Designing a minibinder against a bacterial NifU C-terminal domain protein

The chemical problem at this site is to pair with exposed strand edges while satisfying a mixed surface: aliphatic and aromatic side chains, a glycine-rich turn, and acidic and basic residues lying close together. The target is a bacterial NIF system FeS cluster assembly NifU C-terminal domain-containing protein, and the binder has 63 residues. All structures here are computed, and the effect of each sequence change is inferred from the modelled interface rather than measured.

Target sequence: MLTVTEGAIAKIVELIDKSPNPVQGLRISASSVSPLKVDYRMAFISEGQEDDVDEVLPYEGFSVYVDPGSQTYVEEATVDYVEGLMGAGFKIERPRSLPEGVDGDLVTRVQSVLDERINPSVAGHGGSVSLIDLRDKTVFLKLEGGCQGCGMADVTLKQGIEVMIKESVPEIEEIYDVTDHADGKNPYYQSSV

Starting binder: PPRGYDLEIEIYNSNDADYEFWFVKLYDDDPGSGDREEIWIYPFDSAEEAEEAADRVRREYGR

Folding the sequences together gives this model.
């Protein structure tokens, strides 16, 4: 069941009270952006914006509306109101849940290589590398920014990333850039391995 | 605190109606860190305040 802390309840009620328009409740929605990332959204809804199929969760002073597709991600979540980077804000937190067939140890080790070695080295060019998916022993990465625009050969950069990952996590068999898999027409990308 | 360079920032109004509240959503999520996944949603009274907060974080962490 969704947990909303006393501090978060108080802030939600405050925002509802400040609204110039009547508020029916708070919609919390969630969807998978990737196997490793869930997107959350909080939105106040007006009368008539609720859906008959919504789950309605009562709290002190308001109700939360959750669409059926969001229930899995919201059920185990906690909403707190605490200090963060931009002042006080809502922190939505849940137990990390990995898709079937994803090894959490491999995810952690690959992410560490990205954080400690790969991203520091590409940051000078304005680039970044994100872990999008890890299925079986195949890593899917997203290269952004200057990673492709710094004038370096794409083959050399991709080979360097692949070497760093495989040195630290030798269980990894294949590494792909997910932009090569877009549109559903993309054949399996074979790296230079 | 943020990690790496995959910070994502979205600014949106709190609903589809003409409400005055704005939210800055921050994905400071490192899939390899810890056993909990988190996202932050910060309320602001205006789009201008939301944009100023987002720009500050982008300068410090997002490049």
């Amino acid at each position: 069941m969704l947990t909303v802390t006393e501090g978060a309840i108080a802030k939600i009620v405050e925002l509802i009270d400040k609204s110039p328009n009547p508020v029916q409740g708070l919609r919390i929605s969630a969807s998978s952006v990737s196997p490793l990332k869930v997107d959350y959204r909080m939105a106040f809804i007006s009368e008539g914006q609720e859906d008959d199929v919504d789950e309605v969760l009562p709290y002190e002073g308001f109700s939360v509306y959750v669409d059926p597709g969001s229930q899995t991600y919201v059920e185990e979540a906690t909403v707190d109101y605490v200090e963060g980077l931009m002042g006080a804000g809502f922190k939505i937190e849940r137990p990390r849940s990995l898709p079937e067939g994803v090894d959490g140890d491999l995810v952690t080790r690959v992410q560490s290589v990205l954080d400690e070695r790969i991203n520091p080295s590409v940051a000078g060019h304005g680039g970044s590398v994100s872990l999008i998916d890890l299925r079986d022993k195949t890593v899917f990465l997203k290269l952004e920014g200057g990673c492709q625009g710094c004038g370096m050969a794409d083959v050399t950069l991709k080979q360097g990333i692949e070497v760093m990952i495989k040195e630290s996590v030798p269980e990894i068999e294949e590494i792909y850039d997910v932009t090569d898999h877009a549109d559903g027409k993309n054949p399996y990308y074979q790296s230079s391995v | 605190p943020p990690r790496g360079y995959d910070l994502e920032i979205e600014i949106y109004n709190s609903n589809d109606a003409d409400y005055e509240f704005w939210f800055v959503k921050l994905y400071d999520d490192d899939p390899g860190s810890g056993d909990r996944e988190e996202i932050w949603i910060y309320p602001f009274d205006s789009a201008e305040e939301a944009e100023e907060a987002a720009d500050r974080v982008r300068r410090e962490y997002g490049r």

The binder's third strand pairs with the target's backbone at Phe90, Ile92 and Arg94, while its second strand and helix face the target loop carrying Leu85 and Met86. Each trial makes substitutions in the template, meaning the best design so far, and is compared with it.

Trial 1. Ile39Val + Ala54Leu probably leaves the binder holding the target less tightly. In the third strand, binder Ile39 packs against target Tyr40 and Ile92. Valine, one carbon shorter, keeps the backbone hydrogen bond to Ile92 but loses the packing against it. In the helix, Leu54 only grazes target Met86, as alanine does. Thinner hydrophobic packing may contribute, though the two substitutions cannot be separated. The starting design remains the template.

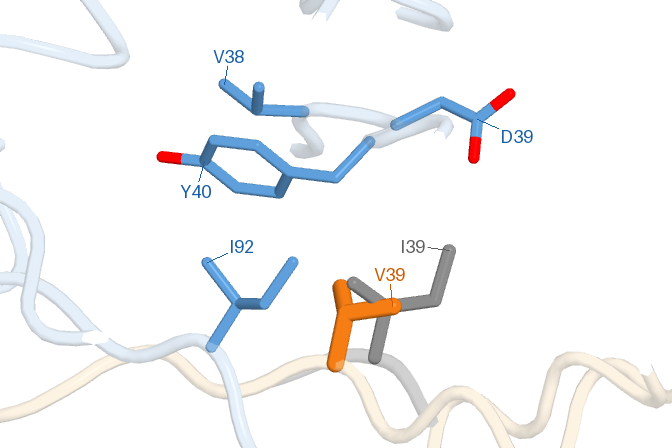
Ile39Val beside target Tyr40 and Ile92, with the old side chain gray, the new one orange and target residues blue. In every panel, a dashed line is a polar contact in that particular model; some don't hold up in repeat predictions, and the text doesn't count them.

Trial 2. The predicted effect of Ala53Gly + Ala54Leu is reduced engagement of the target. The methyl group of binder Ala53 rests on target Met86, and glycine gives up nearly all of that contact while also being a poorer helix former. Leu54 again gains no real purchase on Met86. It appears in both weaker designs so far, but never alone, so its share is unknown. Neither substitution is kept.

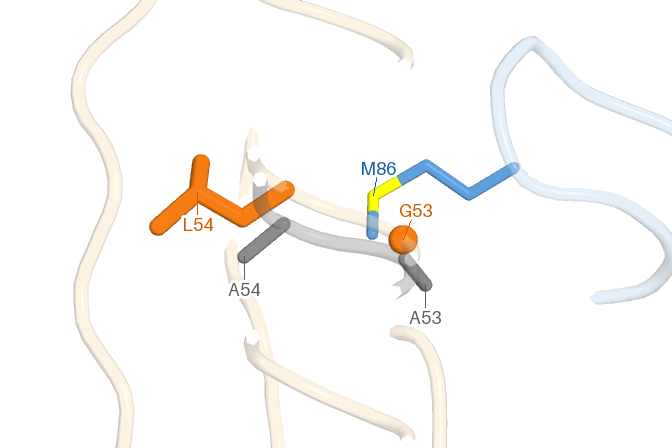
Ala53Gly + Ala54Leu with target Met86.

Trial 3. In complex with the target, Phe21Ala + Ile41Leu is computed to be affinity-neutral. The binder's Phe21, in a loop, lies against target Leu15, Lys18 and Ser19, whereas alanine merely brushes target Phe44. In the third strand, Leu41 retains packing on target Met42 and the backbone bond to Phe90, but loses Arg41. The aromatic ring at position 21 thus seems dispensable, and the template is unchanged.

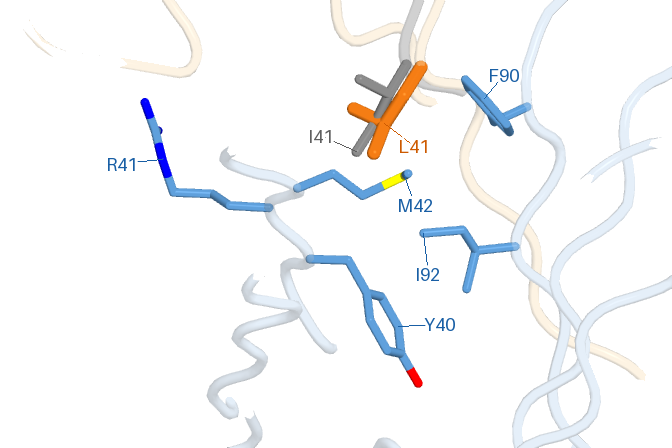
Ile41Leu among target Arg41, Met42 and Phe90.

Trial 4. The predicted binding call for Glu8His + Glu37Gln is no real change. Histidine in the binder's first strand gives up the salt bridge from Glu8 to target Lys37. In the third strand, Gln37 replaces a salt bridge to target Arg94 with a hydrogen bond, keeps the backbone pairing, and adds packing on target Lys37 and Arg96. These charge pairs may be worth little because water competes for them. The pair is not carried forward.

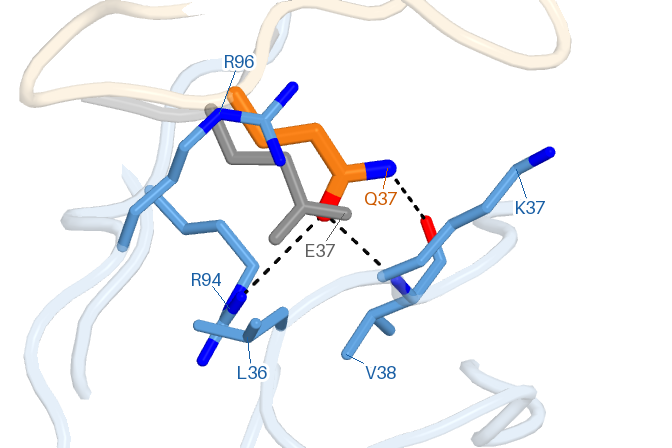
Glu37Gln with target Lys37, Val38, Arg94 and Arg96.

Trial 5. In predicted binding, Pro31Ala + Ile39Val is on par with the template. In a binder loop, Ala31 preserves the backbone hydrogen bond to target Arg96 but loses proline's contact with Gln111. Val39 again stops packing on target Ile92, this time without an evident penalty. Any cost of the shorter side chain therefore seems modest or dependent on its companion. The template stays.

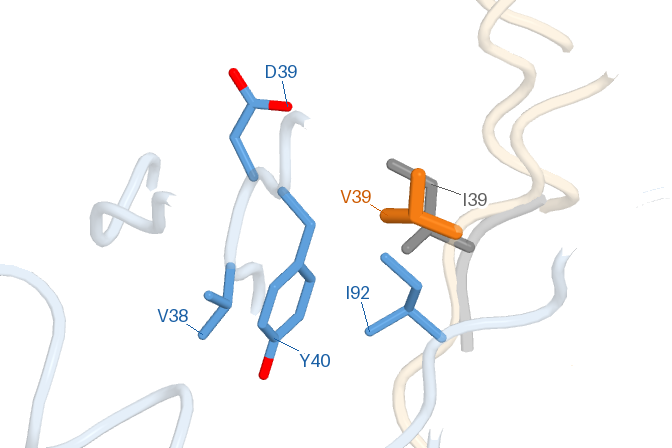
Ile39Val with target Val38, Asp39, Tyr40 and Ile92.

Trial 6. The modelled binding verdict for Ser14Val + Tyr19Gln is steady. Both positions lie in a binder loop. Val14 trades serine's backbone bond with target Phe44 for packing on Ala43. Gln19 still touches Phe44 and hydrogen-bonds to target Ser19, but loses tyrosine's contacts with target Asn21, Pro22, Val23 and Ser46. This loop appears able to settle in more than one way. Neither substitution is retained.

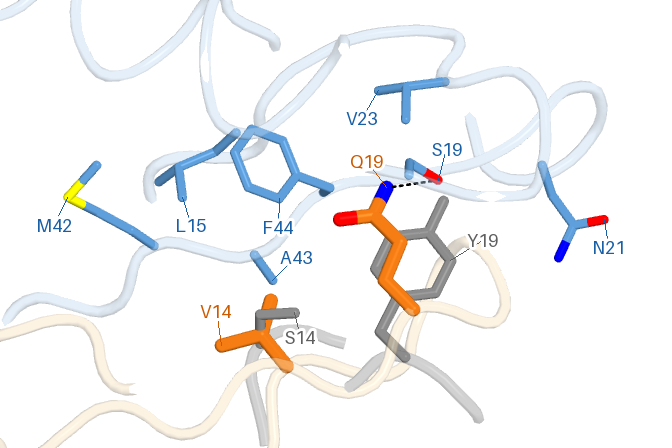
Ser14Val + Tyr19Gln near target Ser19, Asn21, Ala43 and Phe44.

Trial 7. Glu10Thr + Gly32Leu probably leaves the binder holding the target about as tightly as before. Threonine in the first strand removes the salt bridge from binder Glu10 to target Arg41. In the loop, where Gly32 hardly meets the target, leucine finds hydrophobic partners in target Leu36 and Leu131. A loss and a gain may cancel, or both may be minor. The template is unchanged.

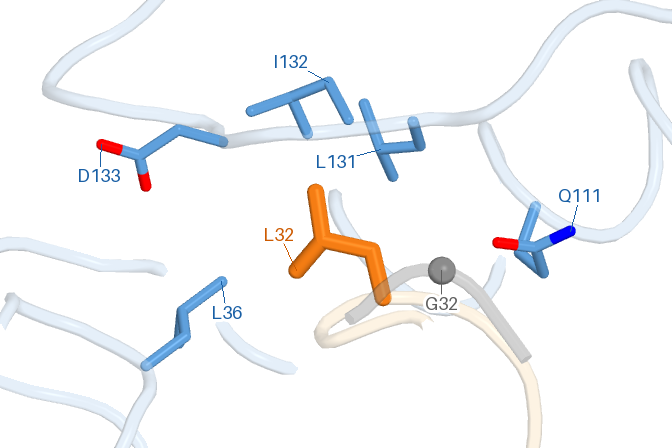
Gly32Leu near target Leu36 and Leu131, with the old binder laid onto the new pose.

Trial 8. The predicted effect of Arg36Glu + Tyr42Met is sharply reduced engagement. Both sit in the third strand. Binder Arg36 forms a salt bridge with target Glu93 and packs along Glu93 and Arg94, while glutamate loses these contacts and sets like charges together. Binder Tyr42 covers the target's Gly84 to Gly89 turn and hydrogen-bonds to the Leu85 backbone. Methionine keeps much of the packing but loses Gly84 and the hydrogen bond. Repulsion and poorer coverage could both contribute, and the pair is dropped.

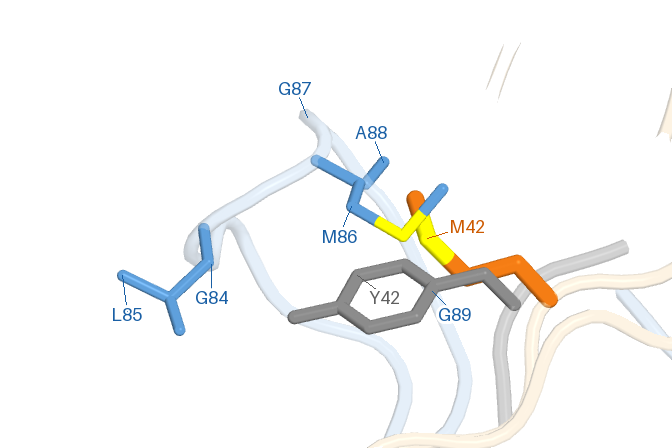
Tyr42Met against the target segment from Gly84 to Gly89.

Trial 9. The Asp29Tyr + Val57Ile variant is predicted to be affinity-neutral. In a binder loop, Tyr29 exchanges a salt bridge with target Arg96 for packing on that residue and a hydrogen bond to the target's Leu36 backbone. In the helix, the larger Ile57 reaches target Leu85 as well as Met86. The added packing brings no apparent net benefit, so the template stays.

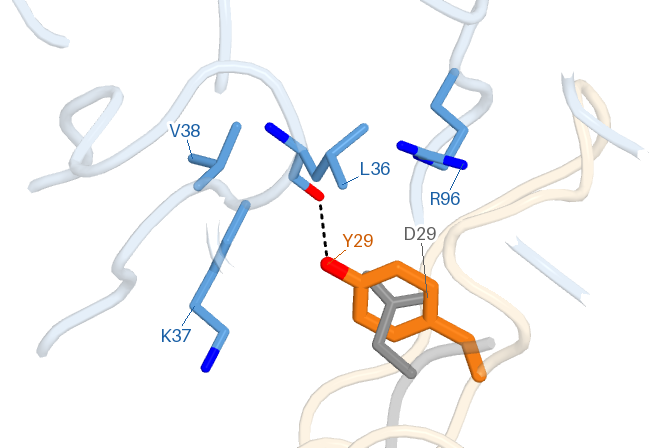
Asp29Tyr near target Leu36 and Arg96, with the old binder laid onto the new pose.

Trial 10. The computed binding call for Tyr5Val + Tyr42Pro is a large loss. In the template, binder Tyr5 reaches from a loop to target Asn119, and Tyr42 lies across the glycine-rich turn. The variant cannot be placed reliably on the target, so its contacts are unknown. Proline lacks both the aromatic ring and a backbone NH, and could distort the third strand, although a contribution from Val5 cannot be excluded. Both are discarded.

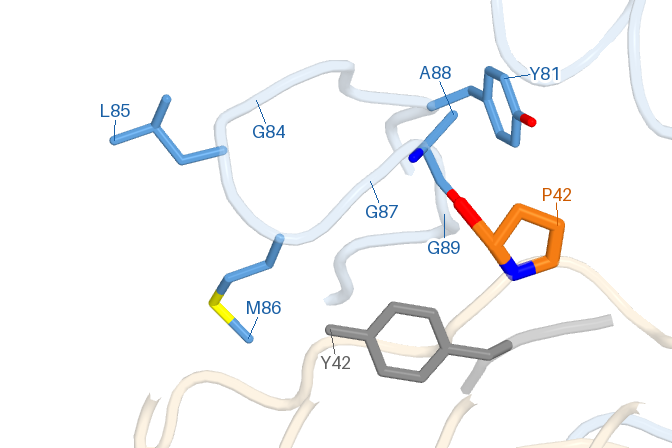
Tyr42Pro with target Tyr81 and Gly84 to Gly89.

Trial 11. In predicted binding, Ile39Phe + Tyr42Asn is inferior to the template. Binder Phe39 loses the packing on target Tyr40 and Ile92 along with the backbone bond to Ile92, and only skims Phe90. The small, polar Asn42 scarcely reaches target Ala88 and Gly89. The phenyl ring may be too bulky for isoleucine's place, while asparagine seems too small to cover the turn. Every replacement of Tyr42 has now accompanied weaker predicted binding, always with a second substitution. The template stands.

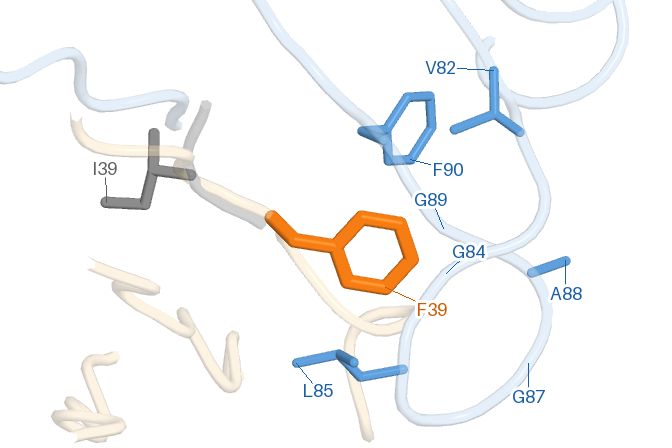
Ile39Phe near target Phe90 and the glycine-rich turn, with the old binder laid onto the new pose.

Trial 12. The modelled binding verdict for Leu26Lys + Glu38Asp is worsened. In the second strand, binder Leu26 packs on target Leu85, whereas lysine makes no lasting contact. In the third, Asp38 gains a salt bridge to target Lys91 but stops packing on Glu93 while remaining near its negative charge. The new charge pair plausibly fails to repay the lost packing. Neither substitution is kept.

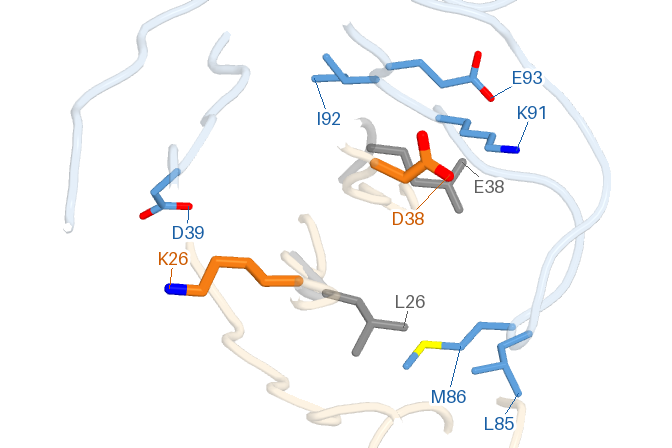
Leu26Lys + Glu38Asp with target Leu85, Met86, Lys91 and Glu93.

Trial 13. Tyr27Asp + Arg36Tyr probably leaves the binder holding the target more tightly. In the second strand, Asp27 gives up tyrosine's packing and hydrogen bond with target Asp39, and forms a salt bridge with target Lys37 despite the nearby acid. Binder Glu8 loses its own bridge to that lysine. Tyr36 forfeits arginine's bridge to target Glu93, but keeps the packing on Glu93 and Arg94 and extends it to Pro95. A ring may suit this stretch by covering more of it without the repulsion seen with glutamate. Credit belongs to the pair, which enters the new template.

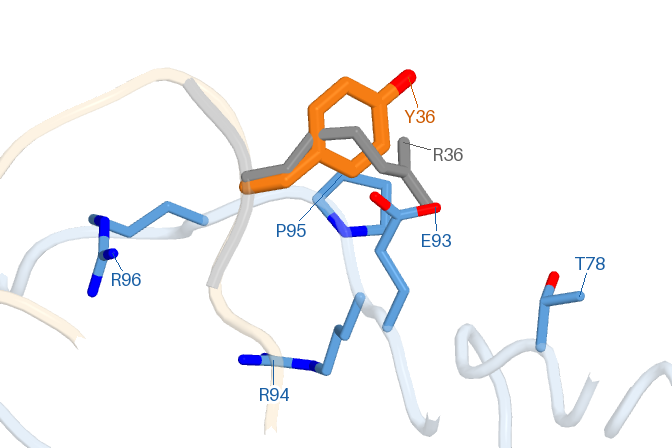
Arg36Tyr along target Glu93, Arg94, Pro95 and Arg96.

Trial 14. The predicted effect of Ser33Tyr + Glu37Ala is engagement comparable to the template's. In the binder loop, Tyr33 keeps the backbone bond to target Arg96 and adds packing on Gln111. Ala37 sheds glutamate's salt bridges to target Arg94 and Arg96 and its contacts with Val38 and Tyr40, yet still packs and pairs with Arg94. Taken with the glutamine variant, this suggests that the backbone at position 37 matters more than the charge. The pair is not adopted.

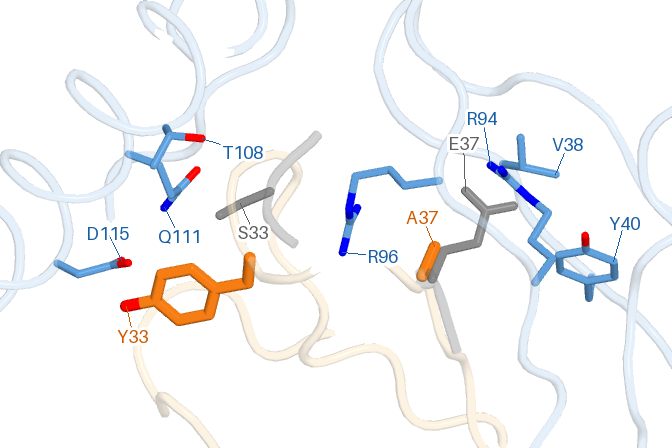
Ser33Tyr + Glu37Ala with target Tyr40, Arg94, Arg96 and Gln111.

Trial 15. The Glu20Arg + Trp40Gly variant is computed to be strongly affinity-reducing. Binder loop position 20 packs on target Pro20 with either charge. In the third strand, Trp40 spreads over target Val82, Glu83, Gly84, Gly89 and Lys91, and glycine leaves only a faint contact with Phe90. The binder shifts on the target, and its Tyr5 loses target Asn119 and Pro120. Removing the indole and loosening the strand is the likelier cause, though it is not tested alone. The template is retained.

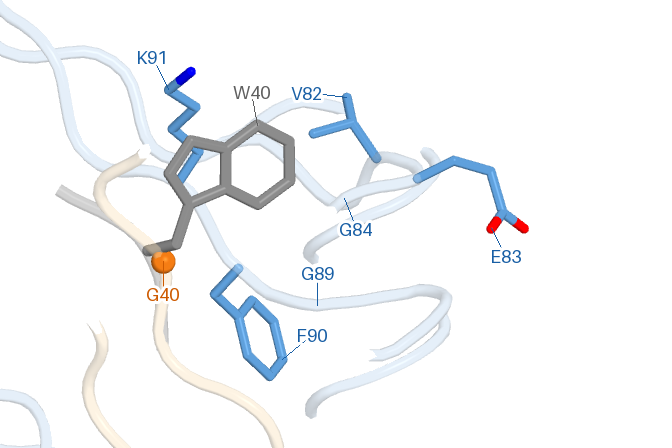
Trp40Gly with target Val82, Glu83, Gly84, Gly89, Phe90 and Lys91.

Trial 16. The predicted binding call for Ser14Asn + Phe21Leu is a gain. Binder Asn14 replaces serine's backbone-to-backbone bond with a side-chain hydrogen bond to the target's Phe44 backbone, and also packs on that residue. Leu21 leaves target Leu15, Lys18 and Ser19 to pack on Phe44, which alanine only brushes. Nearby, binder Asp18 and Tyr19 gain hydrogen bonds to target Asn21 and the Leu15 backbone, respectively. The loop seems to fit better around Phe44, and both substitutions join the template.

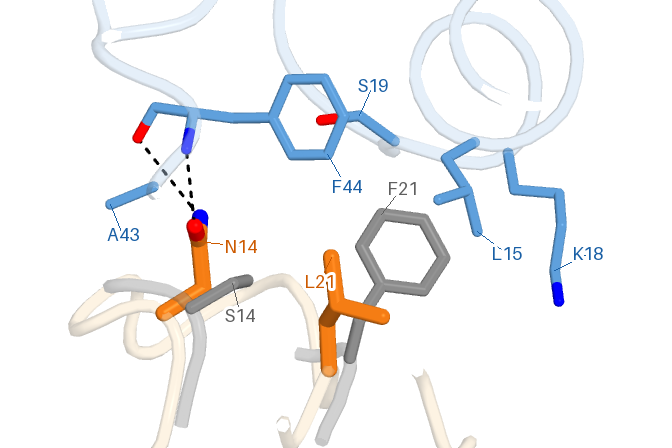
Ser14Asn + Phe21Leu with target Leu15, Lys18, Ser19 and Phe44.

Trial 17. In predicted binding, Ser33Gly + Ile39Val is inferior to the template. Binder loop position 33 now has only marginal contact with target Arg96, whether serine or glycine. Val39 once more keeps its backbone bond but loses packing on target Ile92. Since valine is tolerated in trial 5, added loop flexibility from glycine may share the blame, and the contacts do not settle the matter. Neither substitution is kept.

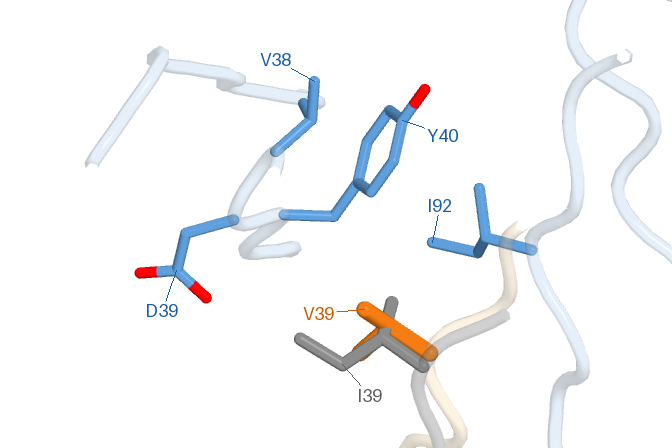
Ile39Val alongside target Tyr40 and Ile92.

The best design overall comes from trial 16 and carries Ser14Asn + Phe21Leu + Tyr27Asp + Arg36Tyr. It is predicted to bind far better than the starting design, with a confidently modelled interface.

Final binder: PPRGYDLEIEIYNNNDADYELWFVKLDDDDPGSGDYEEIWIYPFDSAEEAEEAADRVRREYGR

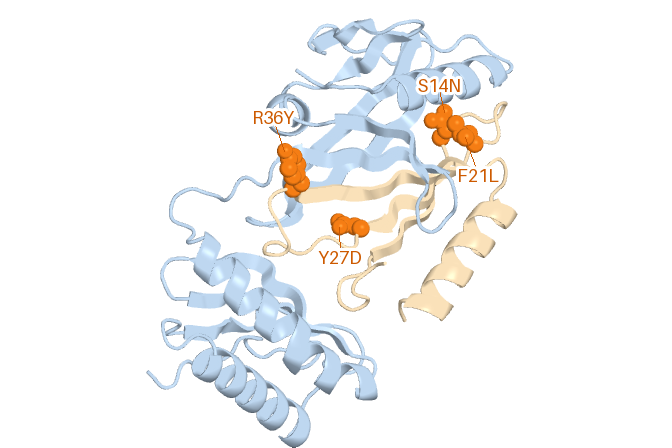
The whole final complex, with the target pale blue, the binder pale orange and side chains that differ from the start as orange spheres.

The predictions favor a binder whose third strand pairs with target Phe90, Ile92 and Arg94 and presents large aromatics, Trp40 and Tyr42, to the region around the glycine-rich turn. Isoleucine is the preferred residue at binder position 39, where it reaches both target Tyr40 and Ile92. Binder Leu26, Ala53 and Val57 provide a nonpolar seat for target Met86. Because substitutions are always tried in pairs, these individual roles remain inferences.

At the margins, the predictions favor binder Tyr36 along target Glu93 to Pro95 together with Asp27 facing target Lys37, and binder Asn14 together with Leu21 around target Phe44. Salt bridges from binder positions 8, 10, 29 and 37 appear negotiable. The predictions argue against stripping the rings from binder positions 40 and 42, putting proline or glycine in the third strand, and placing phenylalanine at 39, lysine at 26, or an acid at 36 beside target Glu93.